Reshaping an antibody against a Pseudonocardiales protein

The target was a Pseudonocardiales protein of the polyketide cyclase / dehydrase and lipid transport family, or possibly one domain of it: MPQVDLVSATFVVADPPRVAAAVHDEAFWRELWPGLALTVYQDRGVQGIRWNCSGALVGSCEVWLQQYGDGVIVHCYLRADLPPGQAAAAAGRTVRREVHRRQIQVNKVGFAFKDRLADRSSAGDDLPSSQA

The starting binder was an antibody Fv: VH: EVQLQESGPSLVKPSQTLSLTCSVTGDSISRKVISWIRKFPGNKLEYMGYIFGPSNTNYHPSLKSRISITRDTSKNQHYLQLSSVTTEDTATYYCANGGLEYWGEGTLVTVSA VL: DIVLTQSPATLSVTPGDSVSLSCRASQSIFRALHWYQQKSHESPRLLIKYASRLMSGIPSRFSGSGSGTDFTLSINSVETEDFGMYFCQQSRGDLYTFGGGTKLEIK

The predicted pose of the binder on its target:
């Protein structure tokens, strides 16, 4: 089990190709996964993107795009360990702090992404997007 | 303001490859979705497919064996190629953005011997 | 594959009439249904997104309603500039489809 195991999900009302194009933006990757060197190992197109990561953490991360209702659920995963050579006894509190900090960042980026991309600017909508 | 303009030959012979260009001004295409749509005689629209990024494409199932959508970000252009055309491919061809809010003017392509 | 069926195929009206155009989806597309107008020799023009959201610059006589599988475009008091083709389009999946269109023509 990885030392850092993060999951986040955000729903956005937008068409799948527009969401996919937005998550393929490298500026978005740097916001989502700050301080990590990323190498794409699988580009899933409209379904998302998977990276290997190195630097501050070593492991993998993913954005999975799930079509749902009239929009897309954006799932973000980070599964990584501290780099080899970190003292195991000193790692526990450091890992907990790192997980907490990264969870806050992923959630913040997700909400900002949702606000930027959502089609709610075409308001006149009789129903909220909650049914997605 | 984003503007899209289709260009290419207006007449293509059967069995040849139809090649069209979409030129985009007012925004960079490097992080955008571009769509291709065609309108047949008789006013029927068919969504042909899209591209985003360097190679992320999705095509109409009936066209998958004959269609290629590519791009050149340095020229801010997208390209449609449709191989082995028949008279049934006679249509007005449009490019549009991912949300289909902005459309080019369209270009009529006739496939005739 | 999501099929959109528009009816009627042709609608003949006098300016000033109020009309409704139907679009039916073969499966639920929630509210991911959009309406376009196309006049002769013009590109399609987006009127309504997500069933009911009127686009900027579109006259308020246009309105849309529906969700799931049944959708309606309404034009209150048709004007001479409104004649032309009307298409619905779905964006529920990662590949769009269009309806067959309704021709709105002068009686």
């Amino acid at each position: 089990m990885p030392q850092v195991d993060l999951v986040s999900a955000t729903f956005v009302v937008a068409d799948p190709p527009r969401v996919a194009a937005a998550v393929h933006d490298e500026a978005f990757w740097r916001e989502l996964w700050p301080g990590l060197a990323l190498t794409v190992y699988q580009d899933r197109g409209v379904q998302g993107i998977r990276w290997n990561c190195s630097g501050a953490l070593v492991g993998s991360c993913e954005v999975w795009l799930q079509q749902y209702g009239d929009g897309v659920i954006v799932h973000c995963y980070l599964r990584a360990d501290l780099p080899p050579g970190q003292a195991a006894a000193a790692a526990g509190r450091t890992v907990r702090r790192e997980v907490h900090r990264r969870q806050i960042q992923v959630n913040k980026v997700g909400f900002a992404f949702k606000d930027r991309l959502a089609d709610r600017s075409s308001a006149g909508d009789d129903l909220p997007s909650s049914q997605a | 303001e984003v503007q899209l303009q289709e260009s290419g030959p207006s007449l293509v012979k059967p069995s040849q490859t139809l090649s069209l260009t979409c030129s985009v001004t007012g925004d960079s295409i490097s992080r955008k979705v571009i769509s291709w749509i065609r309108k047949f005689p008789g006013n029927k629209l068919e969504y042909m497919g899209y591209i985003f990024g360097p190679s992320n494409t999705n095509y109409h199932p009936s066209l998958k064996s004959r269609i290629s959508i590519t791009r050149d970000t340095s020229k801010n252009q997208h390209y449609l190629q449709l191989s082995s055309v028949t008279t049934e491919d006679t249509a007005t061809y449009y490019c549009a953005n991912g949300g289909l809010e902005y459309w080019g003017e369209g270009t009529l392509v006739t496939v005739s011997a | 594959d999501i099929v959109l069926t528009q009816s009627p195929a042709t609608l003949s009206v006098t300016p000033g009439d109020s009309v409704s155009l139907s679009c039916r989806a073969s499966q639920s597309i929630f509210r991911a249904l959009h309406w376009y107008q196309q006049k002769s020799h013009e590109s399609p023009r987006l009127l309504i997104k997500y069933a009911s959201r009127l686009m900027s610059g579109i006259p308020s006589r246009f309105s849309g309603s529906g969700s799931g599988t049944d959708f309606t475009l309404s034009i209150n008091s048709v004007e001479t500039e409104d004649f032309g083709m009307y298409f619905c389009q779905q964006s529920r999946g990662d590949l769009y489809t269009f309806g067959g269109g309704t021709k709105l023509e002068i009686k």

Antibody residues carry H: for the heavy chain or L: for the light, numbered sequentially along each, and target residues have no prefix. Every structure and every effect on binding here was computed, and none was measured.

The site combined a helix with neighbouring strands and loops. The heavy chain covered the helix from Pro17 to His24 and reached Asp43 and Gly45. The light chain faced Gln67 and loops carrying Asp15, Asp70 and Asp119. Each mutant was built on, and compared with, the best design so far, called the template.

The first mutant was L:p.Asp94Ser, in CDR-L3, where the aspartate grazed Pro16, Pro17, Val46 and Gln67. It ranked level with the template and was not kept. The pose shifted and serine found no lasting partner, suggesting that the acid had contributed little.

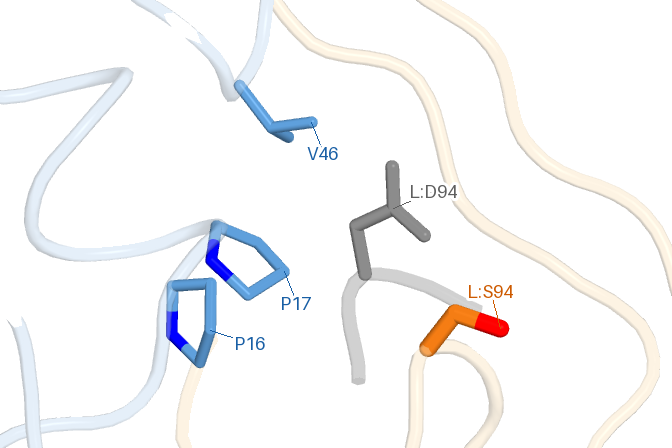
L:p.Asp94Ser beside Pro16, Pro17 and Val46, with the old side chain gray, the new one orange and target residues blue. Throughout, dashed lines are the polar contacts of just the one model drawn; the text follows the consensus of the predictions, so the two can differ.

Next came L:p.Arg31Trp/L:p.Ala32Ile, at two CDR-L1 positions that brushed Asp70. This ranked far lower, and the antibody could not be placed reliably. Added bulk or the loss of a positive charge near an acid may have been responsible.

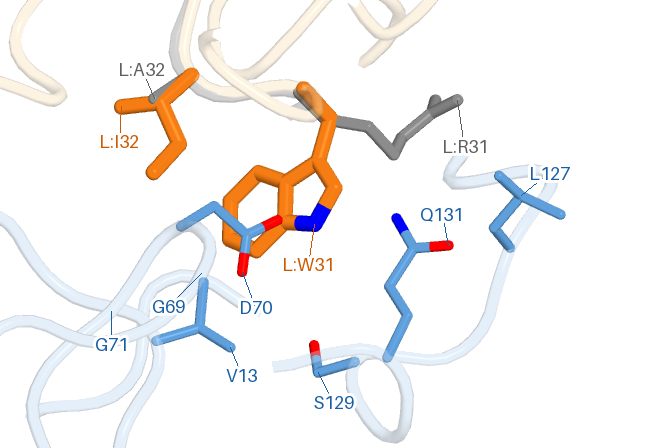
L:p.Arg31Trp/L:p.Ala32Ile overlaid on the template's pose, near Val13, Gly69 and Asp70.

In CDR-L2, L:p.Tyr50Arg replaced a tyrosine that lay against Val13, Asp70 and Asp119 and hydrogen-bonded to the last. The mutant ranked higher and became the template. Arginine kept those neighbours, added Ser121 and formed a salt bridge with Asp70. A long, positive side chain probably suited these acidic loops better than a neutral ring.

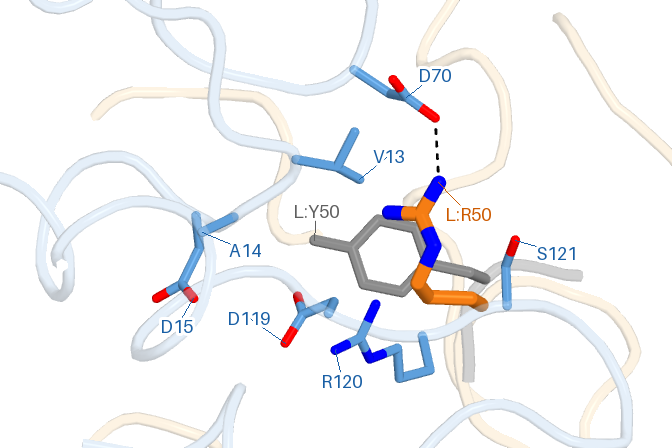
L:p.Tyr50Arg among Val13, Asp70, Asp119 and Ser121.

H:p.Phe52Ile/L:p.Gly93Asn/L:p.Asp94Asn involved both chains. The CDR-H2 phenylalanine rested on Ala20, Ala21, His24 and Gly45, and the glycine skimmed Pro16, Pro17 and Gln67. In this template, the aspartate touched Val46 and hydrogen-bonded to Gln67. The combination ranked far lower and gave no dependable pose. Branched isoleucine may have been a poor substitute for a broad, flat ring.

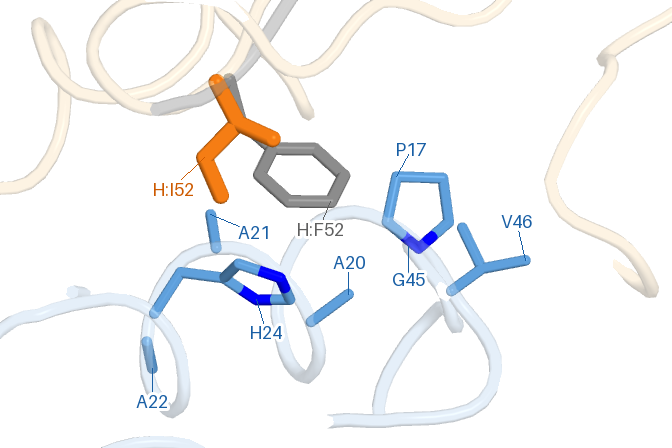
H:p.Phe52Ile overlaid on the template's pose, near Ala20, Ala21, His24 and Gly45.

L:p.Gly93Asn/L:p.Asp94Asn repeated just the two substitutions beside Gln67. It ranked lower, though less severely, which implicated the phenylalanine substitution in the previous drop. L:Asn94 still touched Val46 but lacked the Gln67 bond, and L:Asn93 made only marginal contact. Asp15 lost its bond to L:Tyr96 while gaining L:Lys49 and L:Ser91 as partners. The loop may have depended on glycine's flexibility.

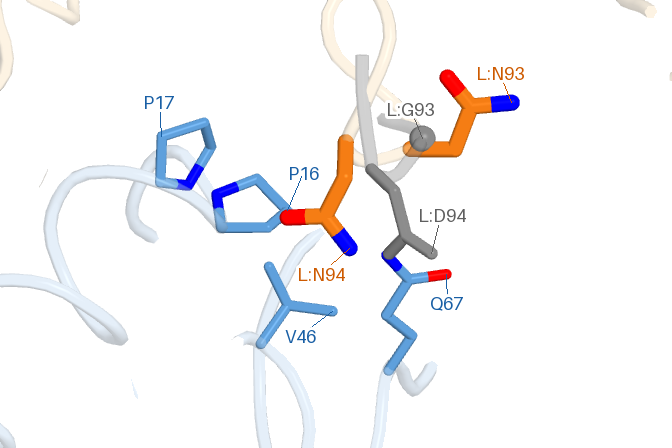
L:p.Gly93Asn/L:p.Asp94Asn with Pro16, Pro17, Val46 and Gln67.

L:p.Ser52Asn/L:p.Ser91Pro changed one serine with no stable target contact and another at the edge of Asp15 and Pro16. The pair ranked far lower. L:Asn52 stayed unengaged and proline leaned on Asp15, while hydrogen bonds from L:Tyr96 to Asp15 and L:Asp94 to Gln67 disappeared. Proline's rigid backbone plausibly distorted CDR-L3.

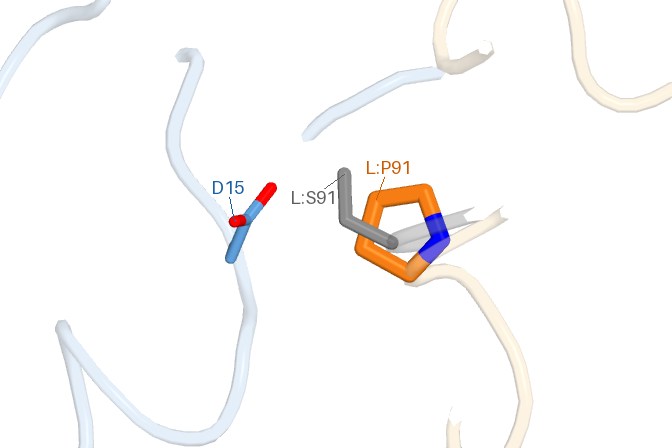
L:p.Ser91Pro next to Asp15.

H:p.Asn56Gly/L:p.Phe30Leu/L:p.Gly93Asp replaced an asparagine bonded to Asp43, a ring lying over Gly69 and Asp70, and the glycine near Gln67. It ranked far below the template, with no trustworthy pose. The missing amide, the missing ring or a new acid facing an acidic target could each have mattered.

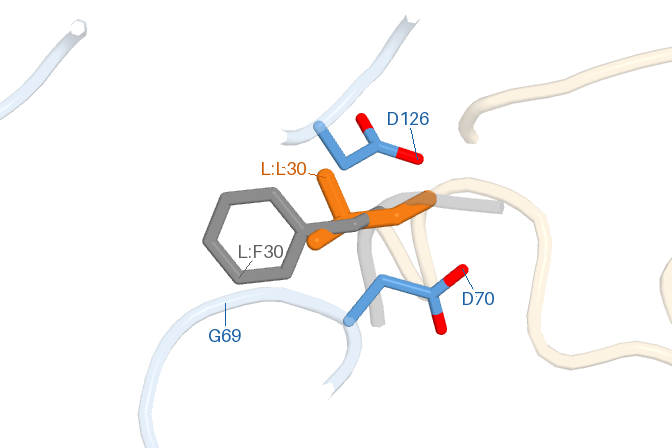
L:p.Phe30Leu with Gly69, Asp70 and Asp126.

H:p.Asn56Thr/L:p.Phe30Gly/L:p.Arg92Gln revisited that asparagine and ring, along with an arginine hydrogen-bonded to Gln67 and the Gly69 backbone. This too ranked far lower, and its placement was uncertain. Changing three contacting side chains together probably removed too much support.

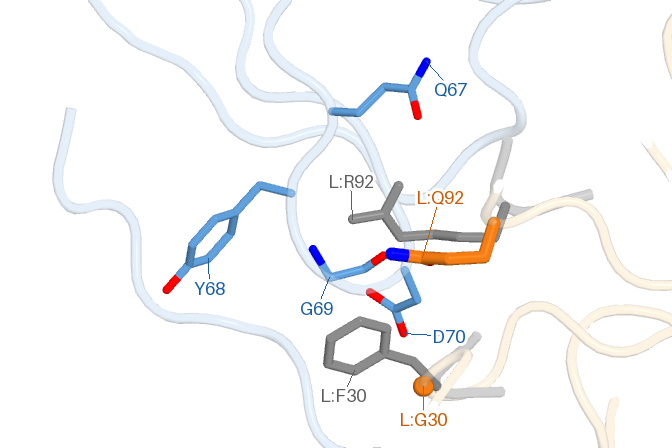
L:p.Phe30Gly/L:p.Arg92Gln along the stretch from Gln67 to Asp70.

In H:p.Arg31Asn/L:p.Ile29Leu/L:p.Ser91Arg, the outgoing CDR-H1 arginine had a salt bridge with Asp25, the isoleucine grazed Asp70, and the serine bordered Asp15 and Pro16. The mutant ranked higher, and all three substitutions entered the template. H:Asn31 touched Asp25 without the bridge, L:Leu29 remained peripheral, and L:Arg91 formed a salt bridge with Asp15. Elsewhere, L:Arg53 paired with Asp126, and Gln67 traded two hydrogen bonds for a backbone bond from L:Arg92. The new charge pairs were a likely benefit, although no substitution was tested alone.

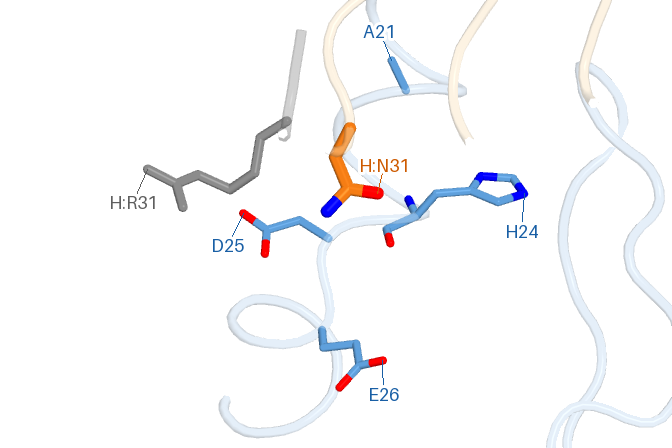
H:p.Arg31Asn near Ala21, His24, Asp25 and Glu26.

H:p.Phe52Leu/L:p.Ala32His altered the ring on the helix, which now also reached Val46, and the alanine beside Asp70. The result ranked far lower. Histidine bonded to Asp15 and the Gly69 backbone, but the pose moved, leucine missed Ala21 and Val46, and the heavy chain lost contacts with Pro17 and Asp43. The light chain's gains apparently could not make up for unseating the heavy chain.

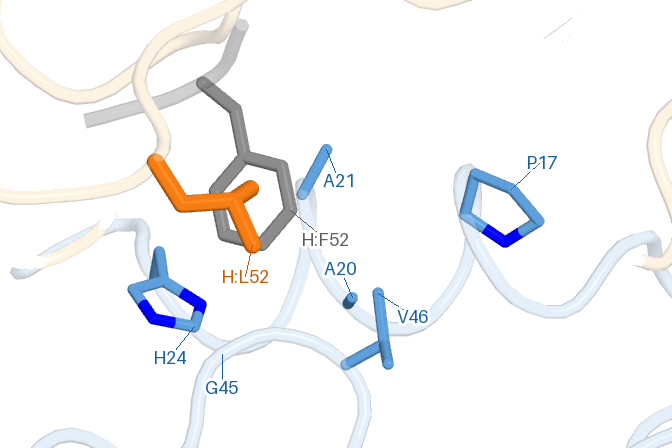
H:p.Phe52Leu with Ala20, Ala21, His24, Gly45 and Val46.

L:p.Arg92Leu/L:p.Gly93Val replaced the arginine bonded to Gln67 and Gly69 and the glycine near Pro16 and Pro17. It ranked lower. In a shifted pose, leucine kept the backbone bond to Gln67 and touched Asp70 but lost the Gly69 bond, while valine found no regular partner. The L:Arg53 bridge to Asp126 and the L:Tyr96 bond to Asp15 also went, suggesting that the hydrophobic pair disturbed a wider polar network.

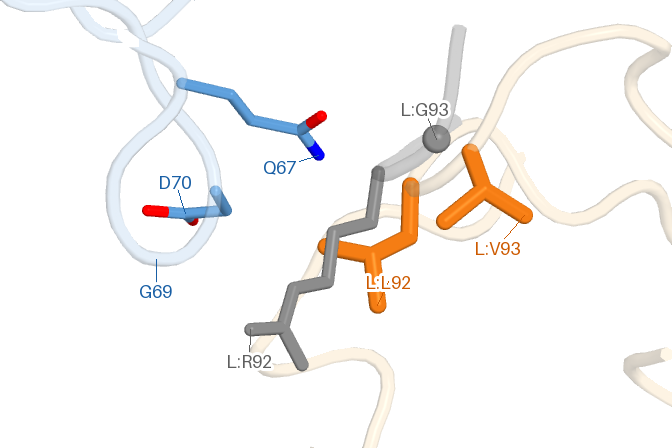
L:p.Arg92Leu/L:p.Gly93Val beside Gln67, Gly69 and Asp70.

L:p.Lys49His/L:p.Arg50Trp/L:p.Tyr96Ile exchanged a framework lysine paired with Asp119, the arginine paired with Asp70, and a tyrosine that bonded to Asp15 and touched Pro17. The mutant ranked far lower, and no convincing complex emerged. Taking partners from three aspartates at once was the probable cost.

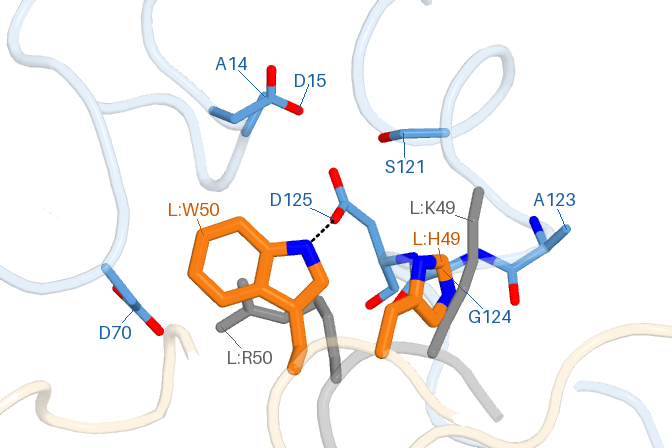
L:p.Lys49His/L:p.Arg50Trp near Asp15, Asp70, Ser121 and Asp125.

H:p.Val33Leu/L:p.Asp94Asn changed a CDR-H1 valine resting on Pro17 and the aspartate, which by now only grazed its neighbours, including Val46 and Gln67. This ranked higher and became the template. Leucine reached Arg18 as well as Pro17, and asparagine settled against Val46. Longer reach along the helix, one fewer negative charge, or both may have helped.

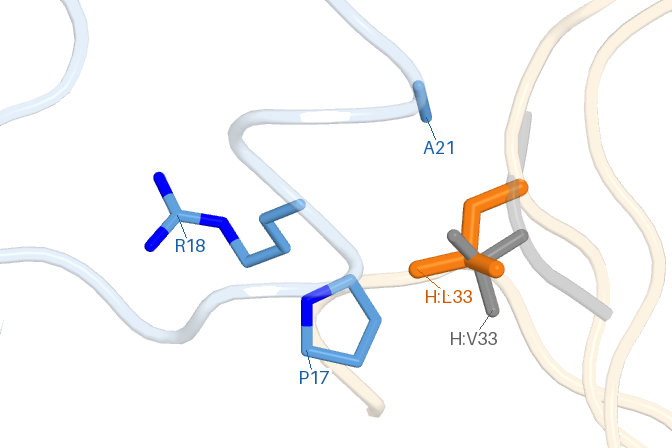
H:p.Val33Leu with Pro17, Arg18 and Ala21.

L:p.Leu29Glu changed a residue that scarcely met Asp70. It ranked far lower and left the pose unresolved. So slight a contact did not explain this, but the position commonly points inward to support CDR-L1, where a charge would be poorly tolerated.

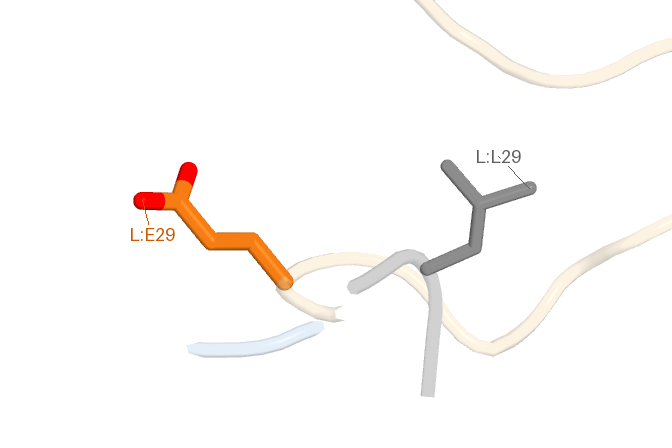
L:p.Leu29Glu overlaid on the template's pose, with no target residue near enough to draw.

L:p.Arg50Tyr/L:p.Gly93Asn replaced the arginine engaging Asp70, Asp119 and Ser121, plus the glycine near the two prolines. The ranking fell a long way. Tyrosine bonded to Asp15 and touched Asp70 without a salt bridge, and asparagine merely brushed Gln67. The pose shifted, costing heavy-chain contacts with Pro17 and Arg18. Earlier mutants suggested that both substitutions could have contributed.

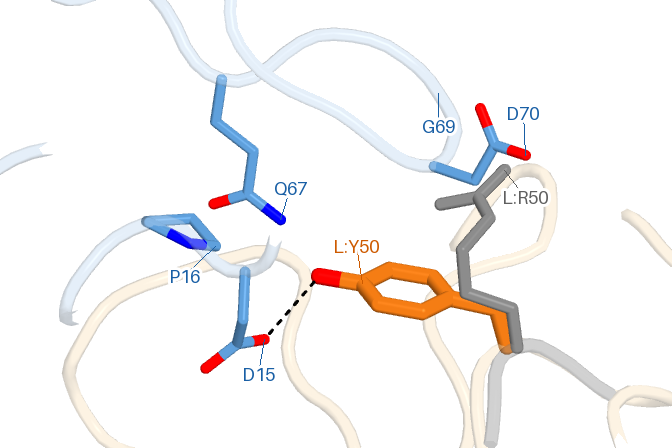
L:p.Arg50Tyr near Asp15, Gln67 and Asp70, with the template overlaid on the mutant's pose.

L:p.Phe30Tyr added a hydroxyl to the ring over Gly69 and Asp70. The rank was essentially unchanged, so the template kept phenylalanine. Tyrosine made the same contacts, and H:Lys32 picked up Asp25. The shared ring seemed to be the useful part.

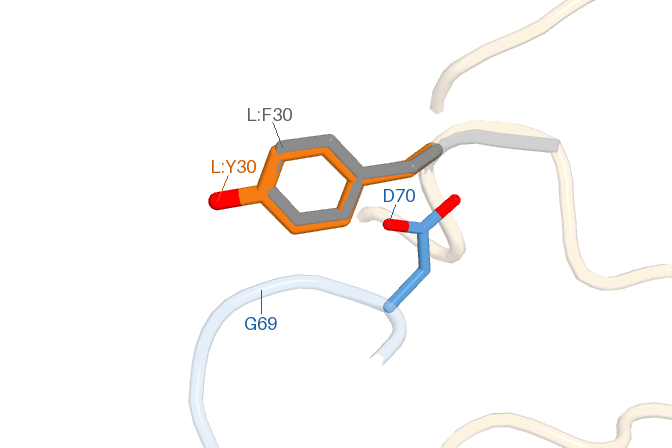
L:p.Phe30Tyr against Gly69 and Asp70.

H:p.Lys32Arg/L:p.Leu29Gln changed a lysine with no persistent contact in the template and the leucine near Asp70. It ranked lower. Neither new residue gained a partner, and although L:Lys49 added packing against Asp119, the contacts offered no explanation. Polar glutamine may have supported CDR-L1 less well than leucine.

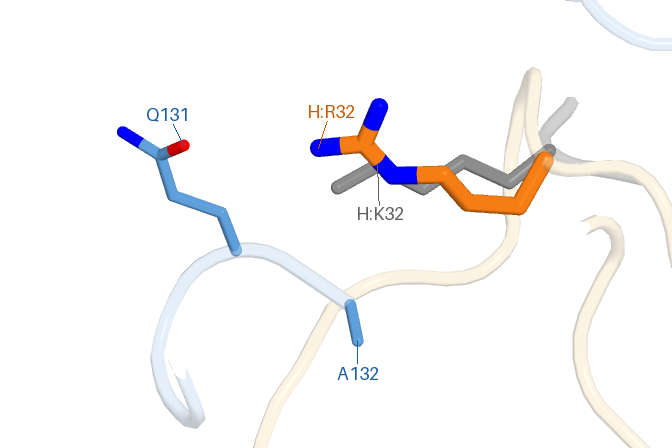
H:p.Lys32Arg with Gln131 and Ala132.

The best design was therefore the template carrying H:p.Arg31Asn/H:p.Val33Leu/L:p.Ile29Leu/L:p.Tyr50Arg/L:p.Ser91Arg/L:p.Asp94Asn. It ranked far higher than the start, with a confidently predicted interface, and its sequence was: VH: EVQLQESGPSLVKPSQTLSLTCSVTGDSISNKLISWIRKFPGNKLEYMGYIFGPSNTNYHPSLKSRISITRDTSKNQHYLQLSSVTTEDTATYYCANGGLEYWGEGTLVTVSA VL: DIVLTQSPATLSVTPGDSVSLSCRASQSLFRALHWYQQKSHESPRLLIKRASRLMSGIPSRFSGSGSGTDFTLSINSVETEDFGMYFCQQRRGNLYTFGGGTKLEIK

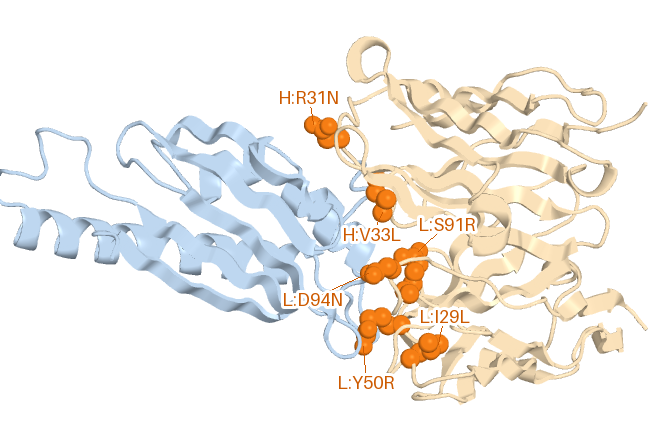
The final complex, with the target pale blue, the antibody pale orange and side chains that differ from the start as orange spheres.

Overall, the predictions favored positive side chains facing the target's acidic loops: L:Arg50 at Asp70, L:Arg91 at Asp15, L:Lys49 at Asp119 and L:Arg53 at Asp126. Only L:Arg50 showed its benefit in isolation. Hydrogen-bond donors completed the network, with L:Tyr96 at Asp15, L:Arg92 at Gly69 and H:Asn56 at Asp43. On the helix, the favored design used hydrophobic packing from the H:Phe52 ring, H:Leu33 and H:Tyr50, while either phenylalanine or tyrosine served at L:30.

The predictions disfavored aliphatic replacements for H:Phe52, charged or polar residues at L:29, bulk at L:32, proline at L:91, the replacements tried for L:Gly93, and stripping partners from the loop aspartates. Most of those warnings came from combined substitutions, so they were less certain for any single position.